Binder design against an IreB family regulatory phosphoprotein

The target was an IreB family regulatory phosphoprotein from Oscillospiraceae, possibly a single domain of it: MRIMENENRANLLRVHEALQEKGYNPIGQIVGYLLTEDPTYITNHLGARKLIRKIDRYHLLEDIVACYFNGHEK

The starting binder was this nanobody, numbered sequentially along its chain: QVQLVESGGGLVQAGGSLRLSCAVSGRTSGISWMGWFRQAPGKEREFVATISRIDGSTLYADSVKGRFTISRDTAKNMVFLQMNSLKIEDTALYYCAVAGPFSKLPLSSVGAYAYWGQGTQVTVSS

Predicted structure:
């Protein structure tokens, strides 16, 4: 579980960087992908589209929901 | 369902400053980025600056970096553009615009923005 969380986070940080470098809305594009599974939300720049596909969507969403209930800390 | 009202435009001498304001009202829950574009006569609408409603991240056109500062007041749903060291080429109609969360286009693209104001004129004289 912790190893999977570190890998998801590392991949998301790289996806965020690639989106930001290309002038996209990184949070919006990642959320759009999570809601739709449409890979065209994620740029090919820096291999980000391949990276986002490595993320286990269910576990990522579970982590996000859990983090939300931990409050304003994050 | 979103309304944008710009203010603060006017006539200013080169080297001067102006501050533009944009009040955003209506259904604002879907707004992710708030930005400024400008259009000089005979030219296409040009990206100036944009700011994230969520985390305050910014993006500027190269032509305005270091001279213009975008800011926001999240409580009042307002966005501002502080324009310093104004040049004659900054003369344009300045539009406020807001982007939803799900556009696939770059934030510098006109197409990323769903709602637009009527614009406020900025005229820089020598």
């Amino acid at each position: 579980m912790r190893i999977m969380e570190n890998e998801n986070r590392a991949n998301l940080l790289r996806v965020h960087e690639a989106l930001q470098e290309k002038g996209y809305n990184p949070i919006g594009q990642i959320v759009g992908y999570l809601l739709t599974e449409d890979p065209t939300y994620i740029t090919n720049h820096l291999g980000a589209r391949k990276l986002i596909r490595k993320i286990d969507r269910y576990h990522l969403l579970e982590d996000i929901v859990a983090c939300y209930f931990n409050g304003h800390e994050k | 369902q979103v309304q944008l009202v710009e203010s603060g435009g006017g006539l200013v001498q080169a080297g001067g400053s102006l501050r533009l304001s944009c009040a955003v009202s209506g259904r604002t829950s879907g707004i992710s980025w708030m930005g400024w574009f400008r259009q000089a006569p005979g030219k296409e609408r040009e990206f100036v600056a944009t700011i994230s409603r969520i985390d305050g991240s910014t993006l500027y056109a190269d032509s305005v970096k270091g001279r213009f500062t975008i800011s926001r007041d999240t409580a009042k749903n307002m966005v501002f553009l502080q324009m310093n060291s104004l040049k004659i080429e900054d003369t344009a109609l300045y539009y406020c615009a807001v982007a939803g969360p799900f556009s696939k286009l770059p934030l510098s693209s006109v197409g990323a923005y769903a709602y637009w104001g009527q614009g406020t004129q900025v005229t820089v004289s020598s």

All structures and binding effects here were computed, and only experiments could confirm them.

The first step made the swaps S103I and K104R in the binder's CDR3, and the variant showed poorer predicted binding than the starting design. K104 had formed a salt bridge with target D38, hydrogen-bonded to target T40 and rested against target Y41, while S103 only grazed target Q29. Arginine keeps the charge but has a broader tip, which may have fitted less well. No reliable pose emerged to check this, and the starting design remained the current lead.

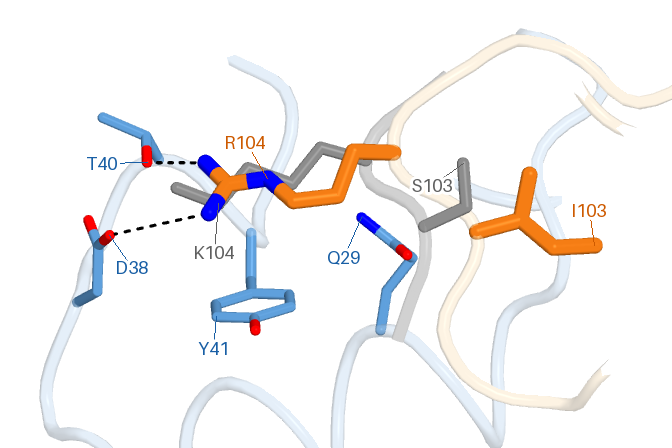
K104R and S103I near target Q29, D38, T40 and Y41, with old side chains in gray, new ones in orange and target residues in blue. In every panel, a dashed line is a polar contact in that particular model; a bond that most other predictions lack is treated as absent in the text.

The outcome of S32I in CDR1 with L107M in CDR3 was a predicted loss of binding. S32 had hydrogen-bonded to target N25, which an isoleucine side chain cannot do. L107 had made a backbone hydrogen bond with target G23 and lain against target Y24 and N25, all in one loop. The variant could not be placed with confidence, and both swaps were dropped.

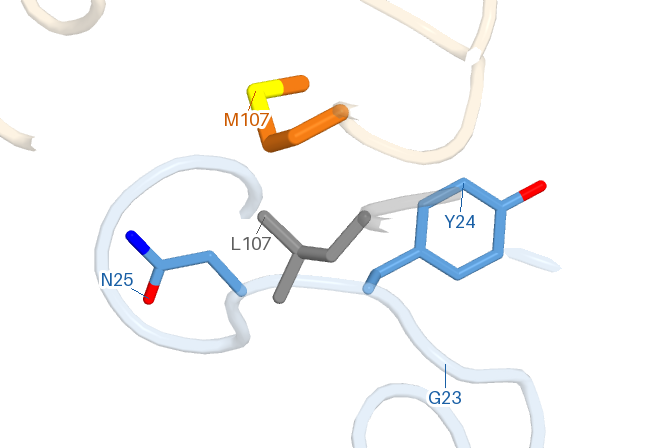
L107M beside target G23, Y24 and N25.

The variant with K104Q, P106L and L107T behaved as a compromised binder in the model and was set aside. Its pose was uncertain, but the swaps disturbed two areas at once. Glutamine lacks the charge to pair with target D38, and the binder's P106 and L107 had both pressed against target Y24.

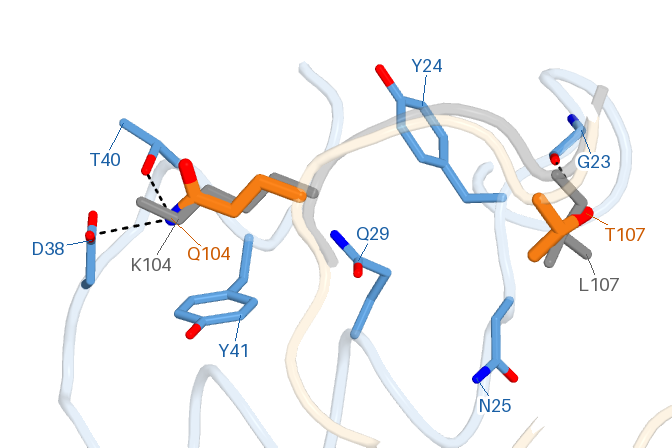
K104Q and L107T with target G23, Y24, N25, D38, T40 and Y41.

As a variant of the current lead, P106A with L107K was a weaker predicted binder and was not kept. Alanine offers target Y24 less surface than proline, and lysine brings a charge where leucine had packed. Either might have loosened the hold on the target loop, though no dependable structure was obtained.

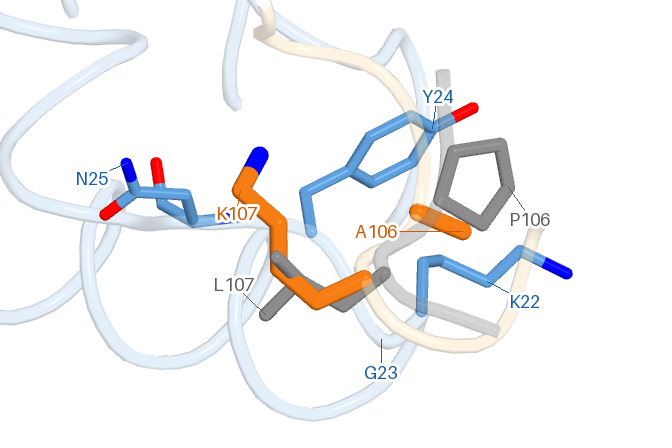
L107K and P106A, overlaid on the earlier design's pose, near target K22, G23, Y24 and N25.

A99E with F102I, both in CDR3, was likely a large improvement and became the current lead. A99 had made no lasting contact, whereas the longer E99 reached target N25, packing against it and forming a hydrogen bond. A carboxylate is a natural partner for the NH2 of an asparagine. F102 had leaned on target L35, while I102 settled against target V31 and Y41. Elsewhere, binder L59 met target G23, and binder S32 lost its bond to target N25. Both swaps changed contacts, so the credit could not be divided.

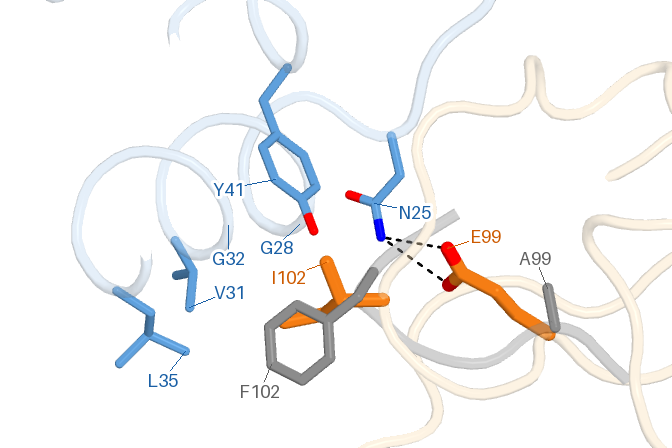
F102I and A99E among target N25, G28, V31, G32, L35 and Y41.

The variant combining M34L, I54W and P106M showed better predicted binding and took over as the current lead. In CDR2, I54 had only brushed target I27, but the broad ring of W54 packed against this hydrophobic helix residue. M106 kept the contact that proline had made with target Y24, and CDR1 position 34 had no steady contact before or after. Fuller coverage of target I27 was a plausible explanation, although W54 was not tested alone.

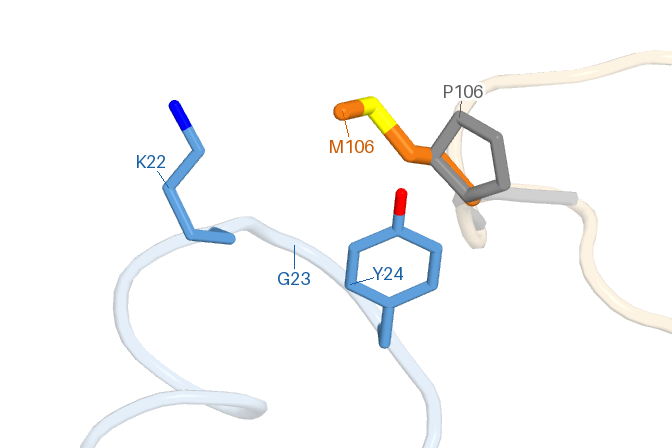
P106M beside target K22, G23 and Y24.

The outcome of S57Y in CDR2 with S103K in CDR3 was a large predicted loss, and neither was kept. S57 had hydrogen-bonded to target Q20, whereas tyrosine merely rested against it. K103 gained packing on target G28 and a backbone hydrogen bond to target Q29. Its neighbours suffered, however, as binder I102 left target V31 and binder K104 stopped packing on target T40. The new contacts apparently did not repay those lost.

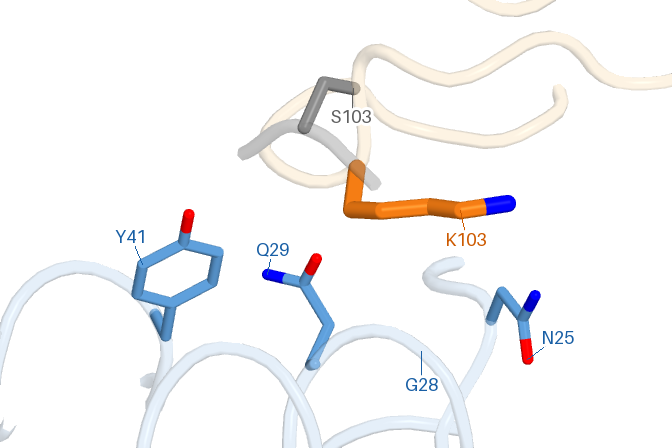
S103K near target N25, G28, Q29 and Y41.

The variant with R53S in CDR2 and V110I in CDR3 behaved as an improved binder in the prediction and became the current lead. Neither position had a steady contact with the target before or after, so the contacts did not explain the gain. An indirect effect on the binder's loops was possible.

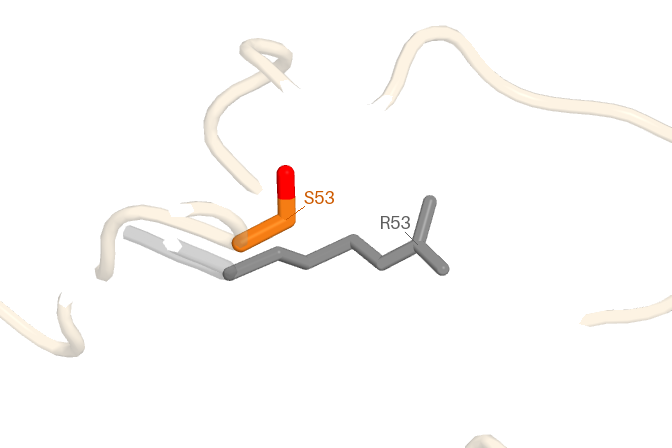
R53S, with no target residue close enough to be drawn.

Against the current lead, I102H with K104S was a much weaker predicted binder and was discarded. I102 now lay on target G28 and V31, a nonpolar helix surface that probably suits the more polar histidine less well. Serine is too short and lacks the charge to replace lysine's salt bridge with target D38. No trustworthy pose was found.

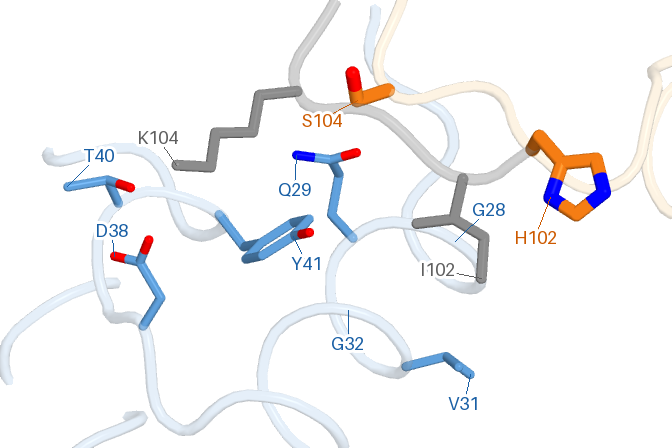
K104S and I102H with target G28, V31, D38, T40 and Y41.

W54F with S103N was likely a major setback and was not carried forward. Phenylalanine is still aromatic, but offers less surface to target I27 than tryptophan. Asparagine added bulk where serine had just skimmed target Q29 and Y41. With the pose unresolved, either swap could have been responsible.

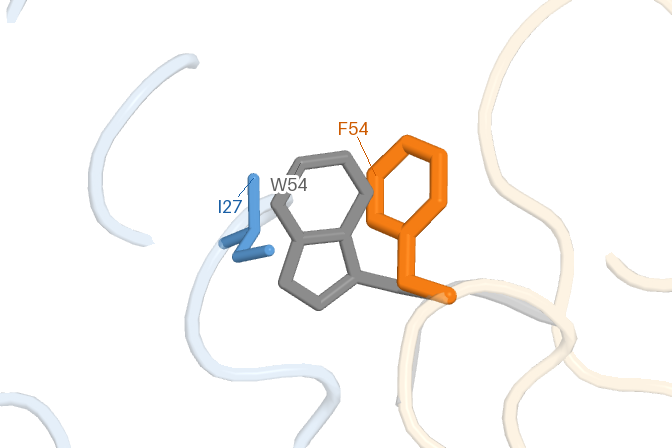
W54F, overlaid on the earlier design's pose, next to target I27.

The S103D and L107I variant showed far poorer predicted binding and was dropped. L107 had fitted against target G23, Y24 and N25. Isoleucine is the same size but branches next to the backbone, which might have disturbed that fit, while D103 brought a negative charge to the edge of the interface. The model gave no firm placement to separate these ideas.

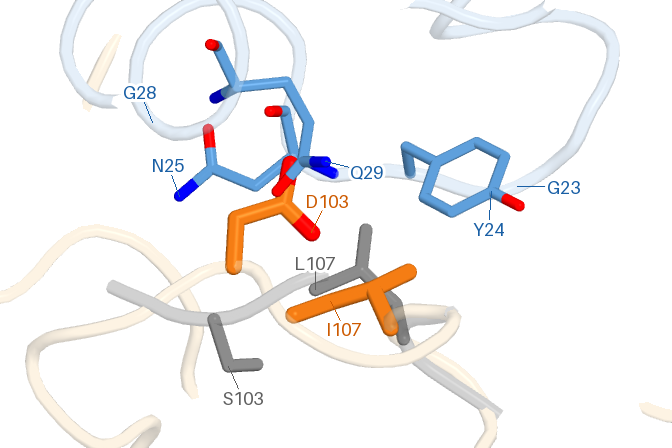
L107I and S103D, overlaid on the earlier design's pose, near target G23, Y24, N25, G28 and Q29.

The outcome of E99D, S103Q and S108N was a steep predicted loss of binding, with no credible pose, so the current lead stayed. Aspartate keeps glutamate's charge but is one carbon shorter and may not have reached target N25. The two serines had made only glancing contacts, S108 with target G23, and their larger replacements may have lacked room.

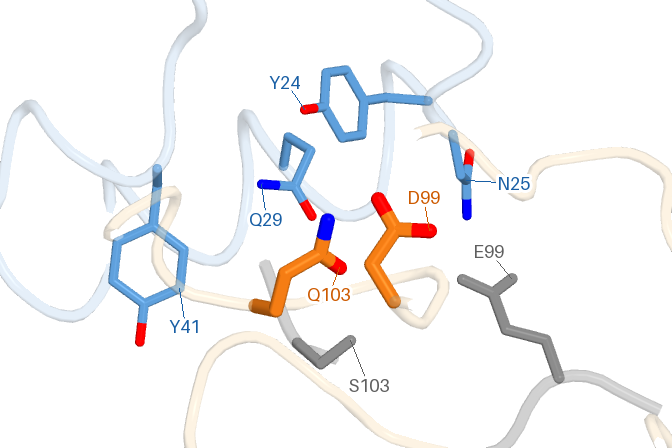
S103Q and E99D with target Y24, N25, Q29 and Y41.

The variant with I102V, L105I and S108T behaved as a badly compromised binder in the model and was rejected. V102 still touched target G28 but no longer packed on target V31, consistent with its shorter side chain. Binder positions 105 and 108 remained marginal, near target Y24 and G23 respectively. In CDR1, I31 also lost its backbone hydrogen bond to target N25. Even conservative swaps could thus disturb contacts in another loop.

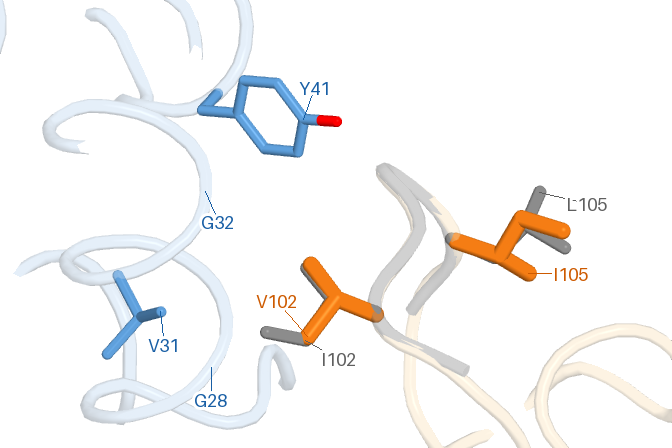
I102V and L105I with target G28, V31, G32 and Y41.

Compared with the current lead, I31L with M106V was a far weaker predicted binder and was not kept. I31 had both bonded to target N25 and packed on target I27, whereas L31 hardly reached target N25. V106 lost the contact with target Y24. The pose shifted, with binder S103 gaining a backbone hydrogen bond to target Q29 and binder S57 losing its bond to target Q20. The original side chains seemed to have helped hold the binder in position.

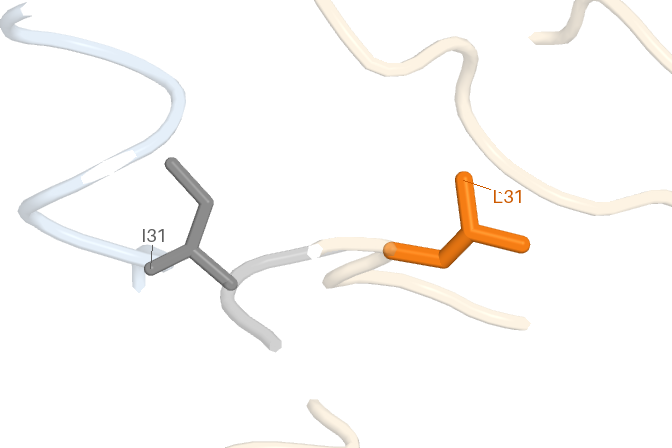
I31L, with the old binder overlaid on the new pose and no target residue close enough to be drawn.

I31M with S103A was likely a severe setback and was left behind. Methionine is hydrophobic but unbranched, and may have fitted beside target N25 and I27 less well than isoleucine. Alanine is smaller than serine, so crowding could not be a general explanation for the losses involving binder position 103. The binding mode remained uncertain.

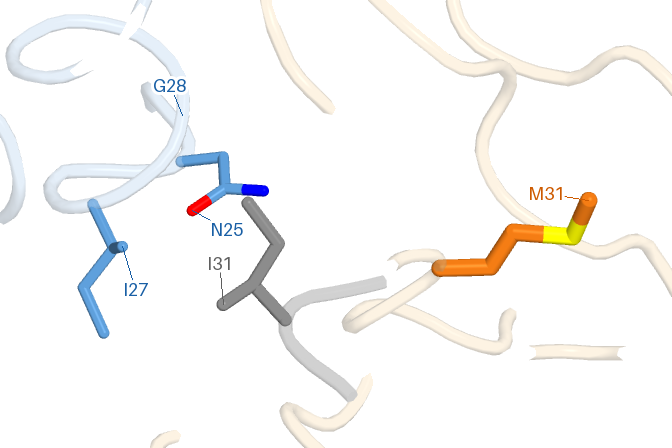
I31M, overlaid on the earlier design's pose, near target N25, I27 and G28.

The L107F and S108D variant showed much poorer predicted binding, and the current lead was unchanged. A rigid ring replaced the leucine that followed the target loop from G23 to N25, and a charge replaced the serine bordering target G23. Either might have upset the close backbone pairing there, but no convincing pose was available.

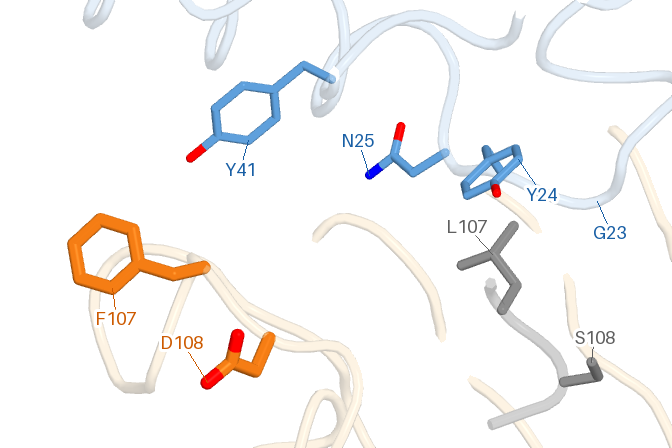
L107F and S108D, overlaid on the earlier design's pose, with target G23, Y24, N25 and Y41.

The outcome of I31T, K104M and L107Y was a large predicted loss, and the swaps were discarded. T31 kept isoleucine's contacts and added a hydrogen bond to target N25. M104 packed on target T40 and Y41 and made a backbone hydrogen bond to target Q29, but lost the salt bridge to target D38 and the hydrogen bond to target T40. Y107 kept its hold on target G23 but left target Y24 and N25. Binder W54 came off target I27, binder I102 moved from target G28 and V31 to target G32 and Y41, and binder M106 gained target G23. The added contacts evidently did not replace the original arrangement.

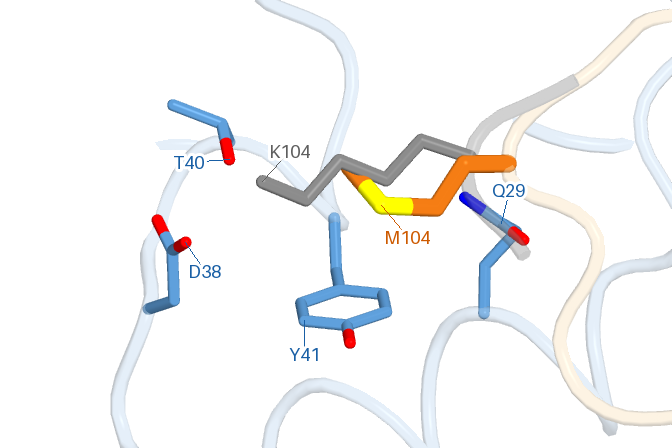
K104M with target Q29, D38, T40 and Y41.

The variant with I102F, L105G and M106P, which restored two starting residues, behaved as a much poorer binder in the prediction and was dropped. F102 returned to target L35, giving up target G28 and V31, and binder I31 lost its backbone bond to target N25. P106 still packed on target Y24, and position 105 stayed marginal. This supported isoleucine at 102, although the reshaped loop around G105 and P106 could also have mattered.

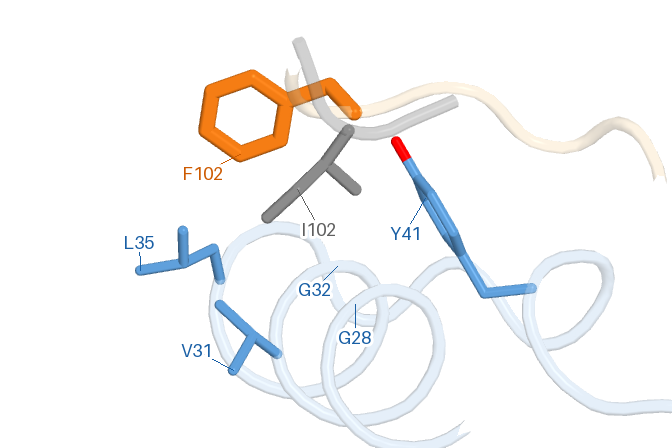
I102F among target G28, V31, G32, L35 and Y41.

Relative to the current lead, S103H with L107T and S108F was a far weaker predicted binder and was not adopted. Threonine offers the target loop less nonpolar surface than leucine, and rings replaced two small serines at the rim of the interface. Without a settled pose, the cause stayed open.

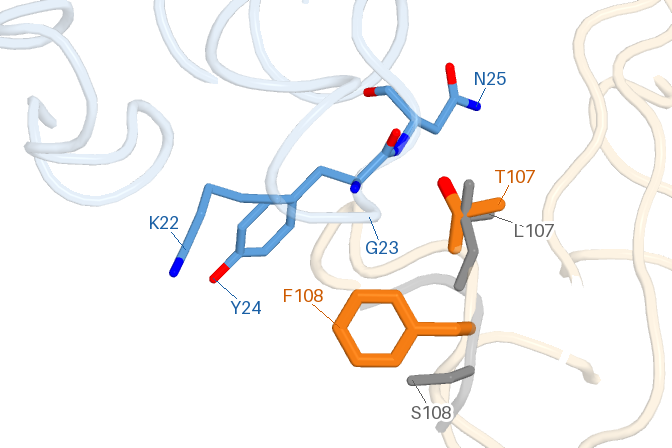
L107T and S108F, overlaid on the earlier design's pose, near target K22, G23, Y24 and N25.

The best design overall carried M34L, R53S, I54W, A99E, F102I, P106M and V110I. It had a confidently modelled interface and was predicted to bind far better than the start: QVQLVESGGGLVQAGGSLRLSCAVSGRTSGISWLGWFRQAPGKEREFVATISSWDGSTLYADSVKGRFTISRDTAKNMVFLQMNSLKIEDTALYYCAVEGPISKLMLSSIGAYAYWGQGTQVTVSS

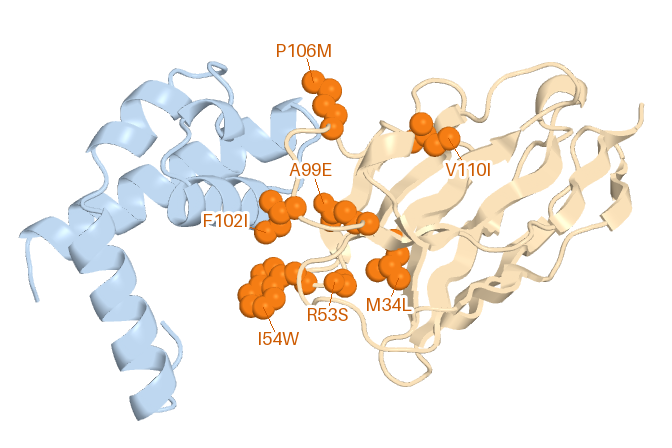
The whole final complex, with the target pale blue, the binder pale orange and side chains that differ from the start as orange spheres.

The predictions favored a binder that surrounds the target loop from G23 to N25. Target N25 took hydrogen bonds from binder W33, the long acidic E99 and the backbone at I31. Binder L107 paired its backbone with target G23 and packed along the loop, while M106 covered target Y24. On the neighbouring helix, the model preferred hydrophobic side chains of particular shapes, with binder I31 and the large W54 on target I27, and binder I102 on target G28 and V31. Polar contacts completed the site, with the small binder S57 at target Q20 and the long, positive K104 at target D38, T40 and Y41.

The predictions disfavored every variant that replaced K104, L107, I31, S103 or S108, or that shortened E99 or shrank W54, even when the chemistry was similar. They also disfavored variants that pulled binder position 102 away from target V31. Since swaps always came in groups, these preferences are inferences about individual positions, and the most consistent advice is to avoid buying new contacts at the cost of established ones.